Engineer: The target is bacteriophage lambda head decoration protein D, from an unclassified Fibrobacter.

Target sequence: MSTKINFDNDIAGDFPIHSEVVKIGANQNLKRGAILAVNSAGADKGLVLVAGDAKPVARLMADVNTGADGGYALVARTGCFADGSIVIGEGANVQTVKDELAARCLFFKAVDGVKD

Starting minibinder: SRLMQRMLQENVDRLKEILKDAPPSARQQLDRTFHSIDEIADAAVKVVQILQKNGRKDLVKDVLEVFAPMVNIRSAFQ

Modelled complex:
């Protein structure tokens, strides 16, 4: 699997990106590409890194760091991104997350630009 | 395209208005042409970081709500 990615590199297809601002939960330190889920503590607590069996709902468009009060970040609700850019938390499964996000038109594909 | 760049410039102008009383370094992140979605996202991160460092977390949501349509605009023209 190739991990080389150029400067527009997380985008892997033509599906339009719909981005939004979402609330991010407390004490999150996340990189672009993190997959987010609704907070089990409540929808008003902001999204967190997907872990375990939590349902994924969005892909982070840019790094975010939050303190105790949480914060805000840009996410993609739809689009087509490189599958090598996916970041998930403990107990989550990459293929399960990809399958669930596909139902939301958020797709992940192998990048064909660099053979490995 | 000229239409896309016009639409992006309108959003840049809105950002500069939101940031008029913020440190000038935040507005300076917008003094550029945006050639990719990654460049728009990078500018958003930099503006947010400047706002946080300077006690202006109150503006973070407002600026991100302008950056989001800039991503959508750029994506629609690709």
């Amino acid at each position: 699997m190739s991990t080389k990615i150029n400067f527009d590199n997380d985008i892997a297809g033509d599906f339009p990106i719909h981005s939004e601002v979402v609330k991010i939960g407390a004490n999150q330190n996340l990189k672009r590409g993190a997959i987010l889920a609704v907070n089990s503590a409540g929808a008003d607590k902001g999204l967190v890194l997907v872990a375990g069996d939590a349902k994924p709902v969005a892909r982070l468009m840019a790094d975010v760091n939050t303190g105790a009060d949480g914060g805000y970040a840009l996410v993609a609700r739809t689009g087509c991104f490189a599958d090598g850019s996916i970041v998930i938390g403990e107990g989550a499964n990459v293929q399960t997350v990809k399958d669930e996000l596909a139902a939301r038109c958020l797709f992940f594909k192998a990048v064909d630009g660099v053979k490995d | 395209s000229r239409l896309m760049q016009r639409m992006l410039q309108e959003n840049v102008d809105r950002l500069k208005e939101i940031l008029k009383d913020a440190p000038p370094s935040a507005r300076q992140q917008l003094d550029r042409t945006f050639h990719s979605i990654d460049e728009i996202a990078d500018a958003a991160v930099k503006v947010v970081q400047i706002l946080q460092k300077n006690g202006r977390k109150d503006l973070v949501k407002d600026v991100l709500e302008v950056f989001a349509p800039m991503v959508n605009i750029r994506s629609a023209f690709q």

Analyst: Every structure and binding effect here is computed rather than measured.

Engineer: Do the binder swaps D38P and R74M leave the target bound more firmly than the starting design does?

Analyst: Yes, more firmly by prediction, so this variant becomes the reference. In binder helix 3, D38 forms a salt bridge with target R32 but also presses against the like-charged target D8. Proline gives up both, only grazing target F7 and D8. Position 74, in helix 4, has no lasting contact either way. Relief of charge repulsion may help, but neither swap is tested alone.

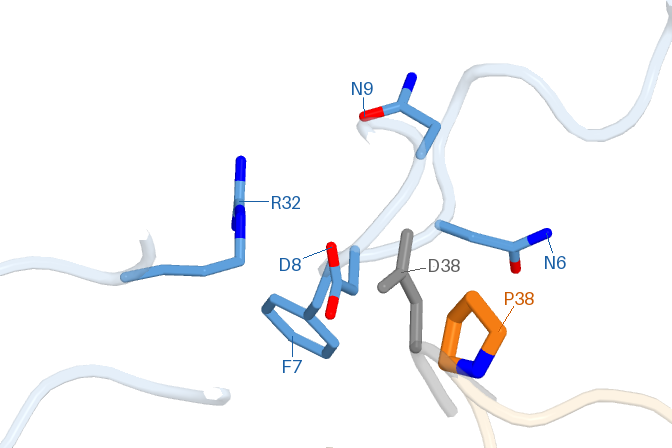
D38P near target F7, D8 and R32, with the old side chain gray, the new one orange and target residues blue. The close-ups each come from a single predicted structure, whose polar contacts are dashed; the text follows the consensus of the predictions, so the two can differ.

Engineer: Is L64W expected to enhance or reduce affinity?

Analyst: It is expected to reduce it sharply. L64, in binder helix 4, nestles against target V21, Y72, A73 and L74. Tryptophan keeps those neighbors and adds target A62, so lost contacts aren't the explanation. Its broad, rigid ring may fit this hydrophobic patch poorly.

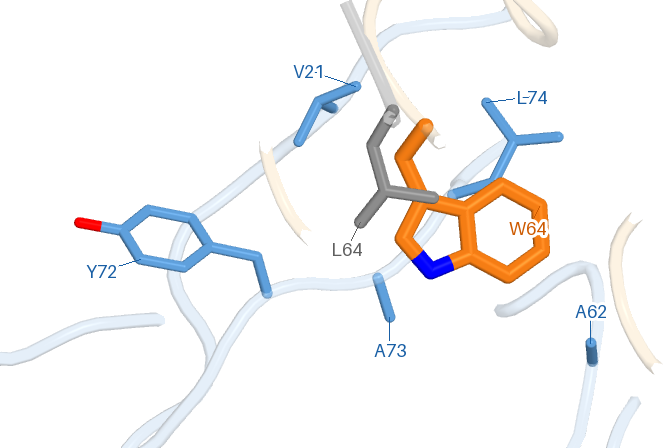
L64W among target V21, A62, Y72, A73 and L74.

Engineer: Is the I37F and V71Q variant predicted to bind more strongly?

Analyst: No, it appears to bind far more weakly. In helix 3, position 37 trades target I11 for I17. In helix 4, glutamine 71 adds a hydrogen bond to target S19, where valine only packs, but binder A68 and N72 each lose one to that serine. The new bond may come at the expense of an existing network.

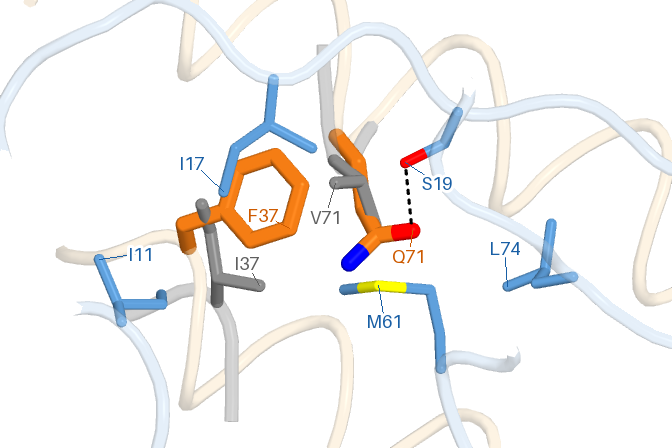
V71Q and I37F with target I11, I17 and S19.

Engineer: Should E65R with N72T be avoided?

Analyst: Yes, predicted binding drops. Both sit in helix 4. Arginine 65 leans on target V21 as glutamate does. N72 hydrogen-bonds to both the backbone and side chain of target S19, while the shorter threonine keeps only the backbone bond. Binder A68 also exchanges its bond to S19 for simple packing. That thinner network is a plausible cause.

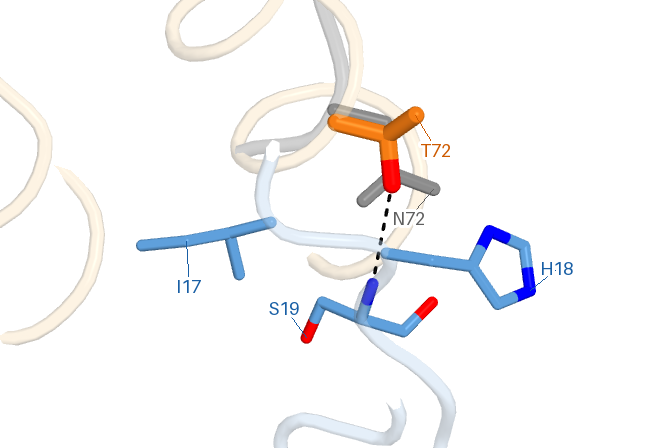
N72T beside target I17, H18 and S19.

Engineer: Would L64Q with A68L hold the target more firmly than the reference does?

Analyst: No, far less firmly in the prediction, with no reliable docking. L64's hydrophobic patch is offered a polar amide. Meanwhile A68, which makes a backbone hydrogen bond with target S19 and lies against target E20, grows bulkier. Either could be disruptive.

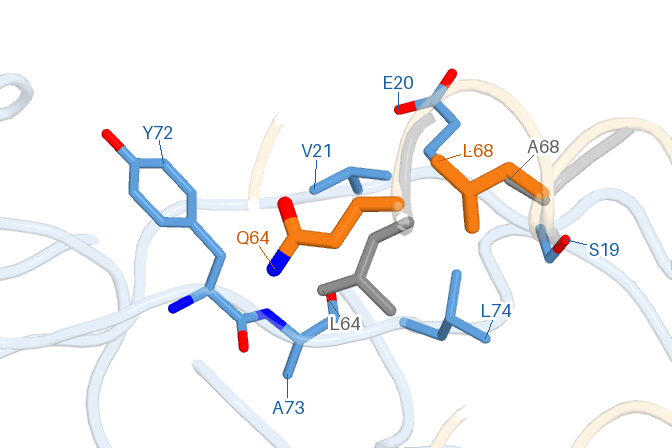
L64Q and A68L overlaid on the earlier design's pose, near target S19, E20, V21 and Y72.

Engineer: What is the expected effect of L64K on affinity?

Analyst: A large reduction, and the binder's placement is uncertain. Lysine presumably brings a charge into the patch around target V21 and L74, where shedding water would be costly.

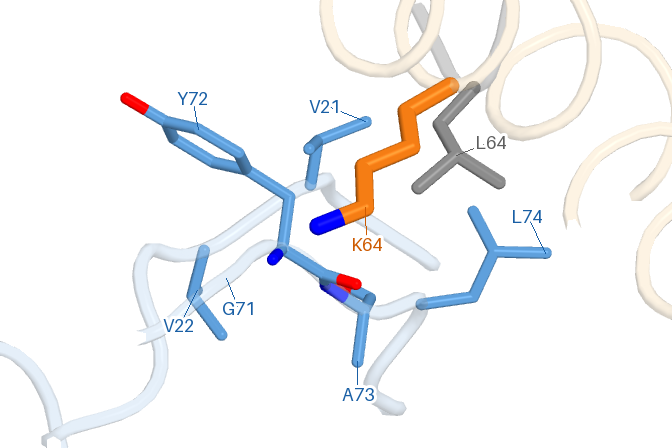
L64K superimposed on the earlier design's pose, with target V21, Y72, A73 and L74.

Engineer: Are D42Y and N72H together predicted to strengthen binding?

Analyst: No, binding appears weaker. In helix 3, tyrosine 42 rests on target F7, which aspartate hardly reaches. Histidine 72 packs against target H18 and keeps the backbone bond to target S19, but loses the side-chain bond, as threonine does. Binder A68 also leaves target E20. The added packing may not repay those losses.

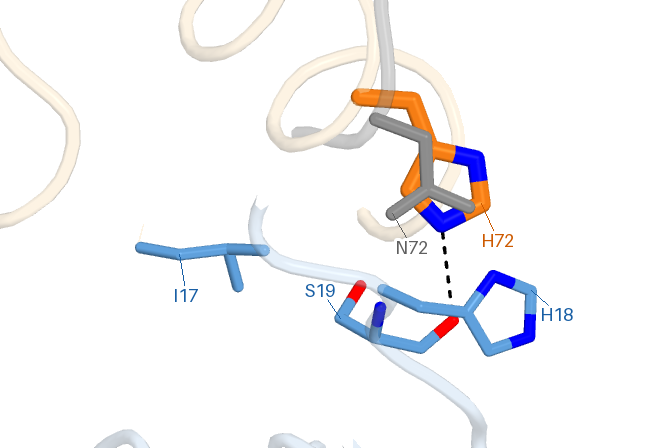
N72H next to target I17, H18 and S19.

Engineer: Is L64W with S75L a combination to avoid?

Analyst: Yes, modelled binding falls steeply, and no dependable pose emerges. S75, in helix 4, hydrogen-bonds to the backbone of target I17, which a leucine side chain cannot do. But L64W is already damaging alone, so S75L's share is unknown.

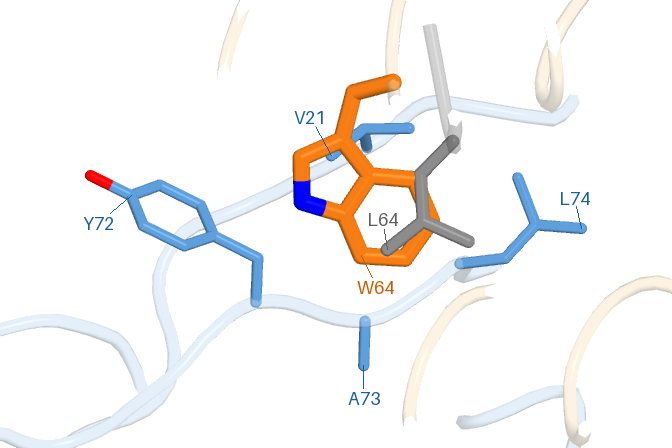
L64W with target V21, Y72, A73 and L74.

Engineer: Does A68R with Q78Y give a firmer hold than the reference?

Analyst: No, a much looser one is predicted. Arginine 68 keeps the backbone bond to target S19 and spreads over target S19, E20, V21 and L74, without forming a salt bridge to E20. At the binder's tail, tyrosine 78 skims target I11, where glutamine has no regular partner. The extra contacts at 68 may reflect crowding.

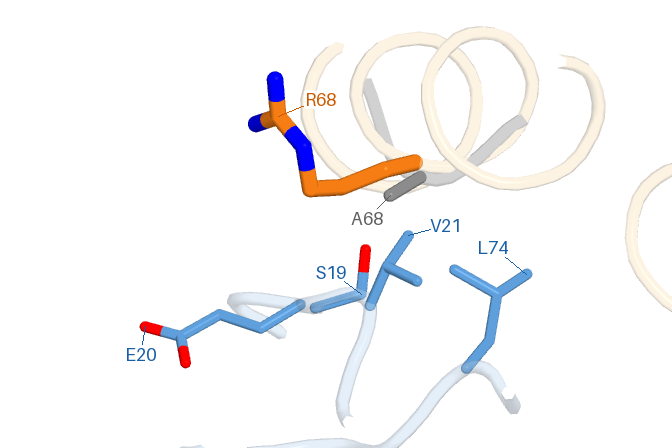
A68R against target S19, E20, V21 and L74.

Engineer: Are P38D and E39A expected to raise or lower affinity?

Analyst: They are expected to raise it, and this becomes the reference, with R74M retained. Restored D38 regains its salt bridge with target R32 and makes a backbone hydrogen bond with target D8, though their like charges are close again. Alanine 39 just brushes D8, while glutamate has no stable contact. Removing that neighboring negative charge may make D38 easier to accommodate, though the swaps aren't separated.

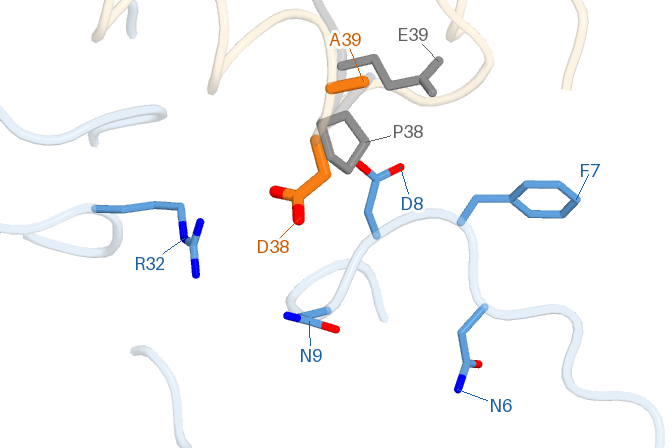
P38D and E39A near target F7, D8 and R32.

Engineer: Does the D38N and A68L variant bind more strongly in the prediction?

Analyst: No, it appears much weaker. Asparagine 38 gains hydrogen bonds to target D8 and D10 but gives up the salt bridge with target R32. Leucine 68 touches target S19, E20, V21 and L74 yet loses the backbone bond to S19, and binder V71 comes off that serine. Bulk at 68 may be prying helix 4 away.

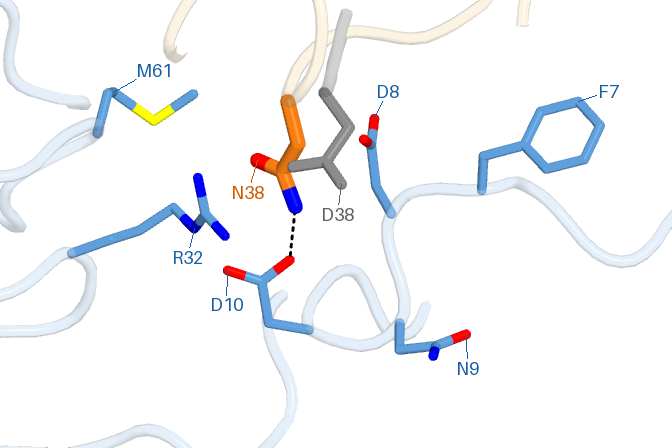
D38N among target D8, D10 and R32.

Engineer: Should I steer clear of A39Q with S75H?

Analyst: Yes, computed binding drops a long way. Glutamine 39 loses alanine's faint touch on target D8. Histidine 75 packs against target P16 and I17, but bonds to the backbone of target F15 instead of I17. A small hydroxyl may suit that backbone better, although A39Q could contribute.

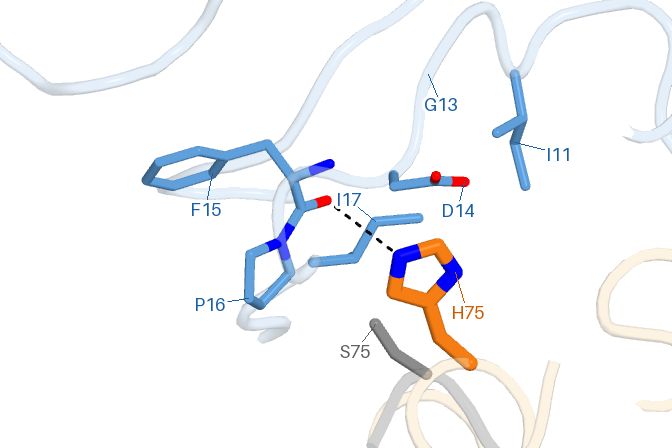
S75H alongside target F15, P16 and I17.

Engineer: Does I37R leave the target more firmly bound?

Analyst: No, far less firmly, as modelled. In the reference, I37 packs against target I11 and makes a backbone hydrogen bond with target D8. Arginine loses both and lies against target I17, and binder D38 loses its backbone bond to D8 too. A compact hydrophobic side chain seems to help seat helix 3 on this loop.

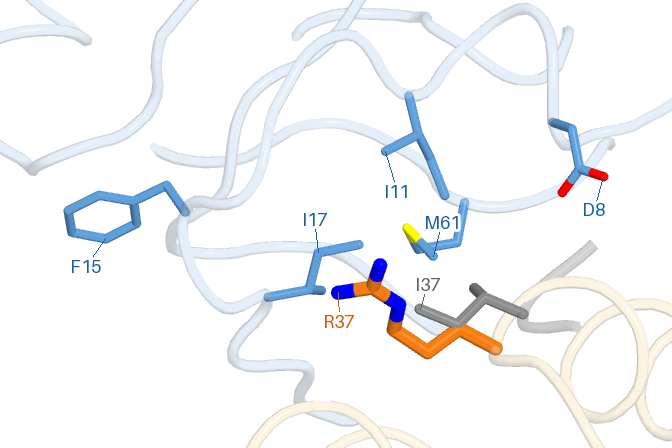
I37R with target D8, I11 and I17.

Engineer: Is I37K with A39Y expected to be affinity-enhancing or affinity-reducing?

Analyst: Expected to be reducing, and the binder shifts. Lysine 37 leaves target D8 and I11 for a backbone bond with target N6. Tyrosine 39 lies along target N6 through N9, hydrogen-bonding to N9. Binder A41 gains packing on target M61, and binder D42 a salt bridge with target R32, but D38 loses its backbone bond to D8. As with phenylalanine and arginine at 37, the I11 contact disappears, which may outweigh the gains.

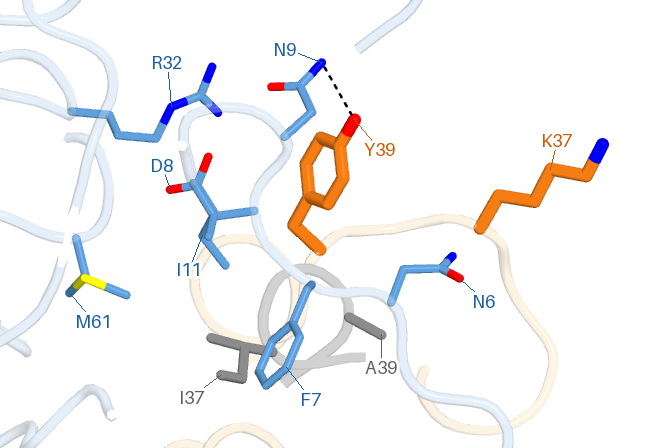
A39Y and I37K near target N6, F7, D8, N9 and I11.

Engineer: Is the A41V variant predicted to bind more strongly?

Analyst: Yes, it appears stronger and becomes the reference. A41, in helix 3, scarcely reaches target M61 and A62, whereas valine packs against M61. Its two extra methyl groups probably fill a small gap beside that hydrophobic side chain.

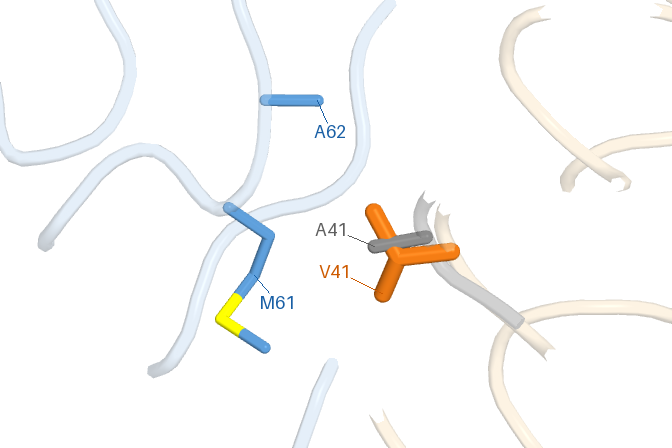
A41V beside target M61 and A62.

Engineer: Should A68L on its own be avoided?

Analyst: Yes, predicted binding collapses, leaving no trustworthy pose. This isolates a swap previously seen only in pairs. Alanine apparently lets helix 4 approach target S19 and E20 closely enough for the backbone bond, with little room to spare.

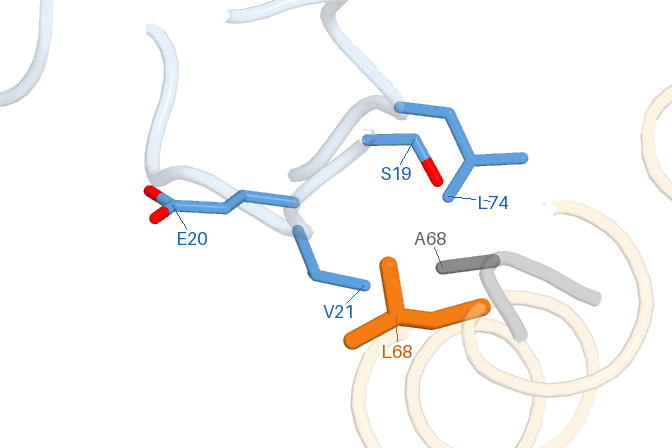
A68L near target S19, E20, V21 and L74.

Engineer: Would L64R with A68S grip the target more firmly than the reference?

Analyst: No, far less firmly by computation, and the docking is unresolved. Arginine, like lysine, would put a charge into L64's hydrophobic patch. That could be enough, so whether the small serine is tolerated at 68 remains open.

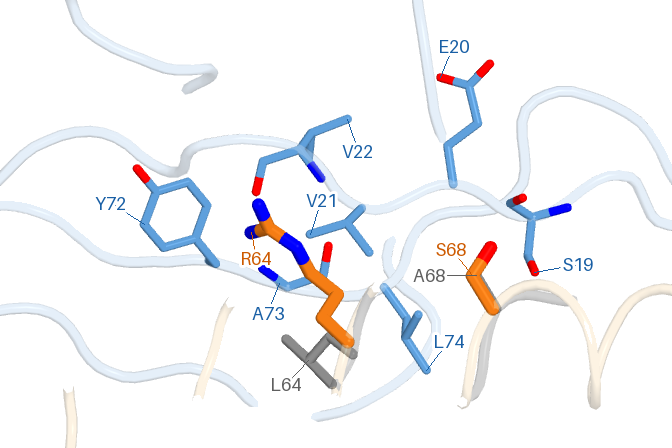
L64R and A68S placed on the earlier design's pose, with target S19, E20, V21 and Y72.

Engineer: Which way are L64E and E65D expected to move affinity?

Analyst: They are expected to reduce it greatly. Glutamate 64 keeps target V21 but loses target Y72, A73 and L74, while the shorter aspartate 65 almost loses V21. Negative charge seems no better suited to this patch than positive.

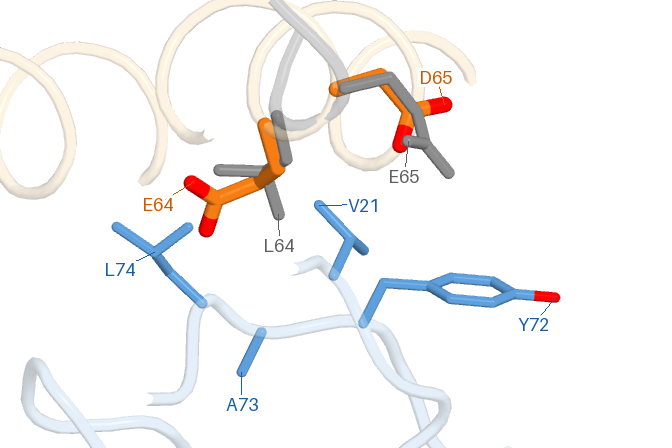
L64E and E65D with target V21, Y72, A73 and L74.

Engineer: Which design is best overall?

Analyst: The one carrying E39A, A41V and R74M, with D38 restored. It is predicted to bind far better than the start, with a confidently modelled interface.

Final sequence: SRLMQRMLQENVDRLKEILKDAPPSARQQLDRTFHSIDAIVDAAVKVVQILQKNGRKDLVKDVLEVFAPMVNIMSAFQ

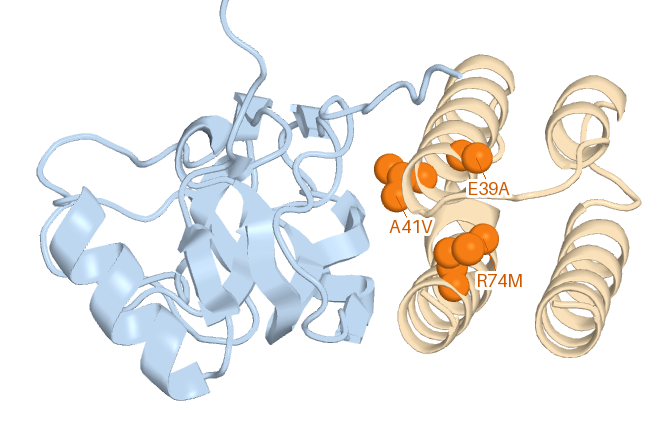
The whole final complex, with the target pale blue, the binder pale orange and side chains that differ from the start as orange spheres.

Engineer: What does this target want from a binder?

Analyst: The predictions favor keeping helix 4 close against the target strand around S19 and V21. Binder position 64 wants a medium hydrophobic side chain, leucine, against target V21, Y72, A73 and L74, flanked by binder K61 on Y72 and E65 on V21. Position 68 favors small alanine. Binder V71 packs against target S19, N72 bonds to its backbone and side chain, and S75 bonds to the backbone of target I17. Those three are changed only in paired swaps, so their preferences are less certain.

On helix 3, the predictions favor valine at 41 against target M61, and aspartate at 38 paired with alanine at 39. In the final model, D38 bonds to the backbone of target N9. Isoleucine remains preferred at 37, although its contact with target I11 isn't evident in that model.

The predictions argue against polar, charged or oversized side chains at 64, bulk at 68, long positive side chains at 37, and new contacts that cost the hydrogen bonds around target S19.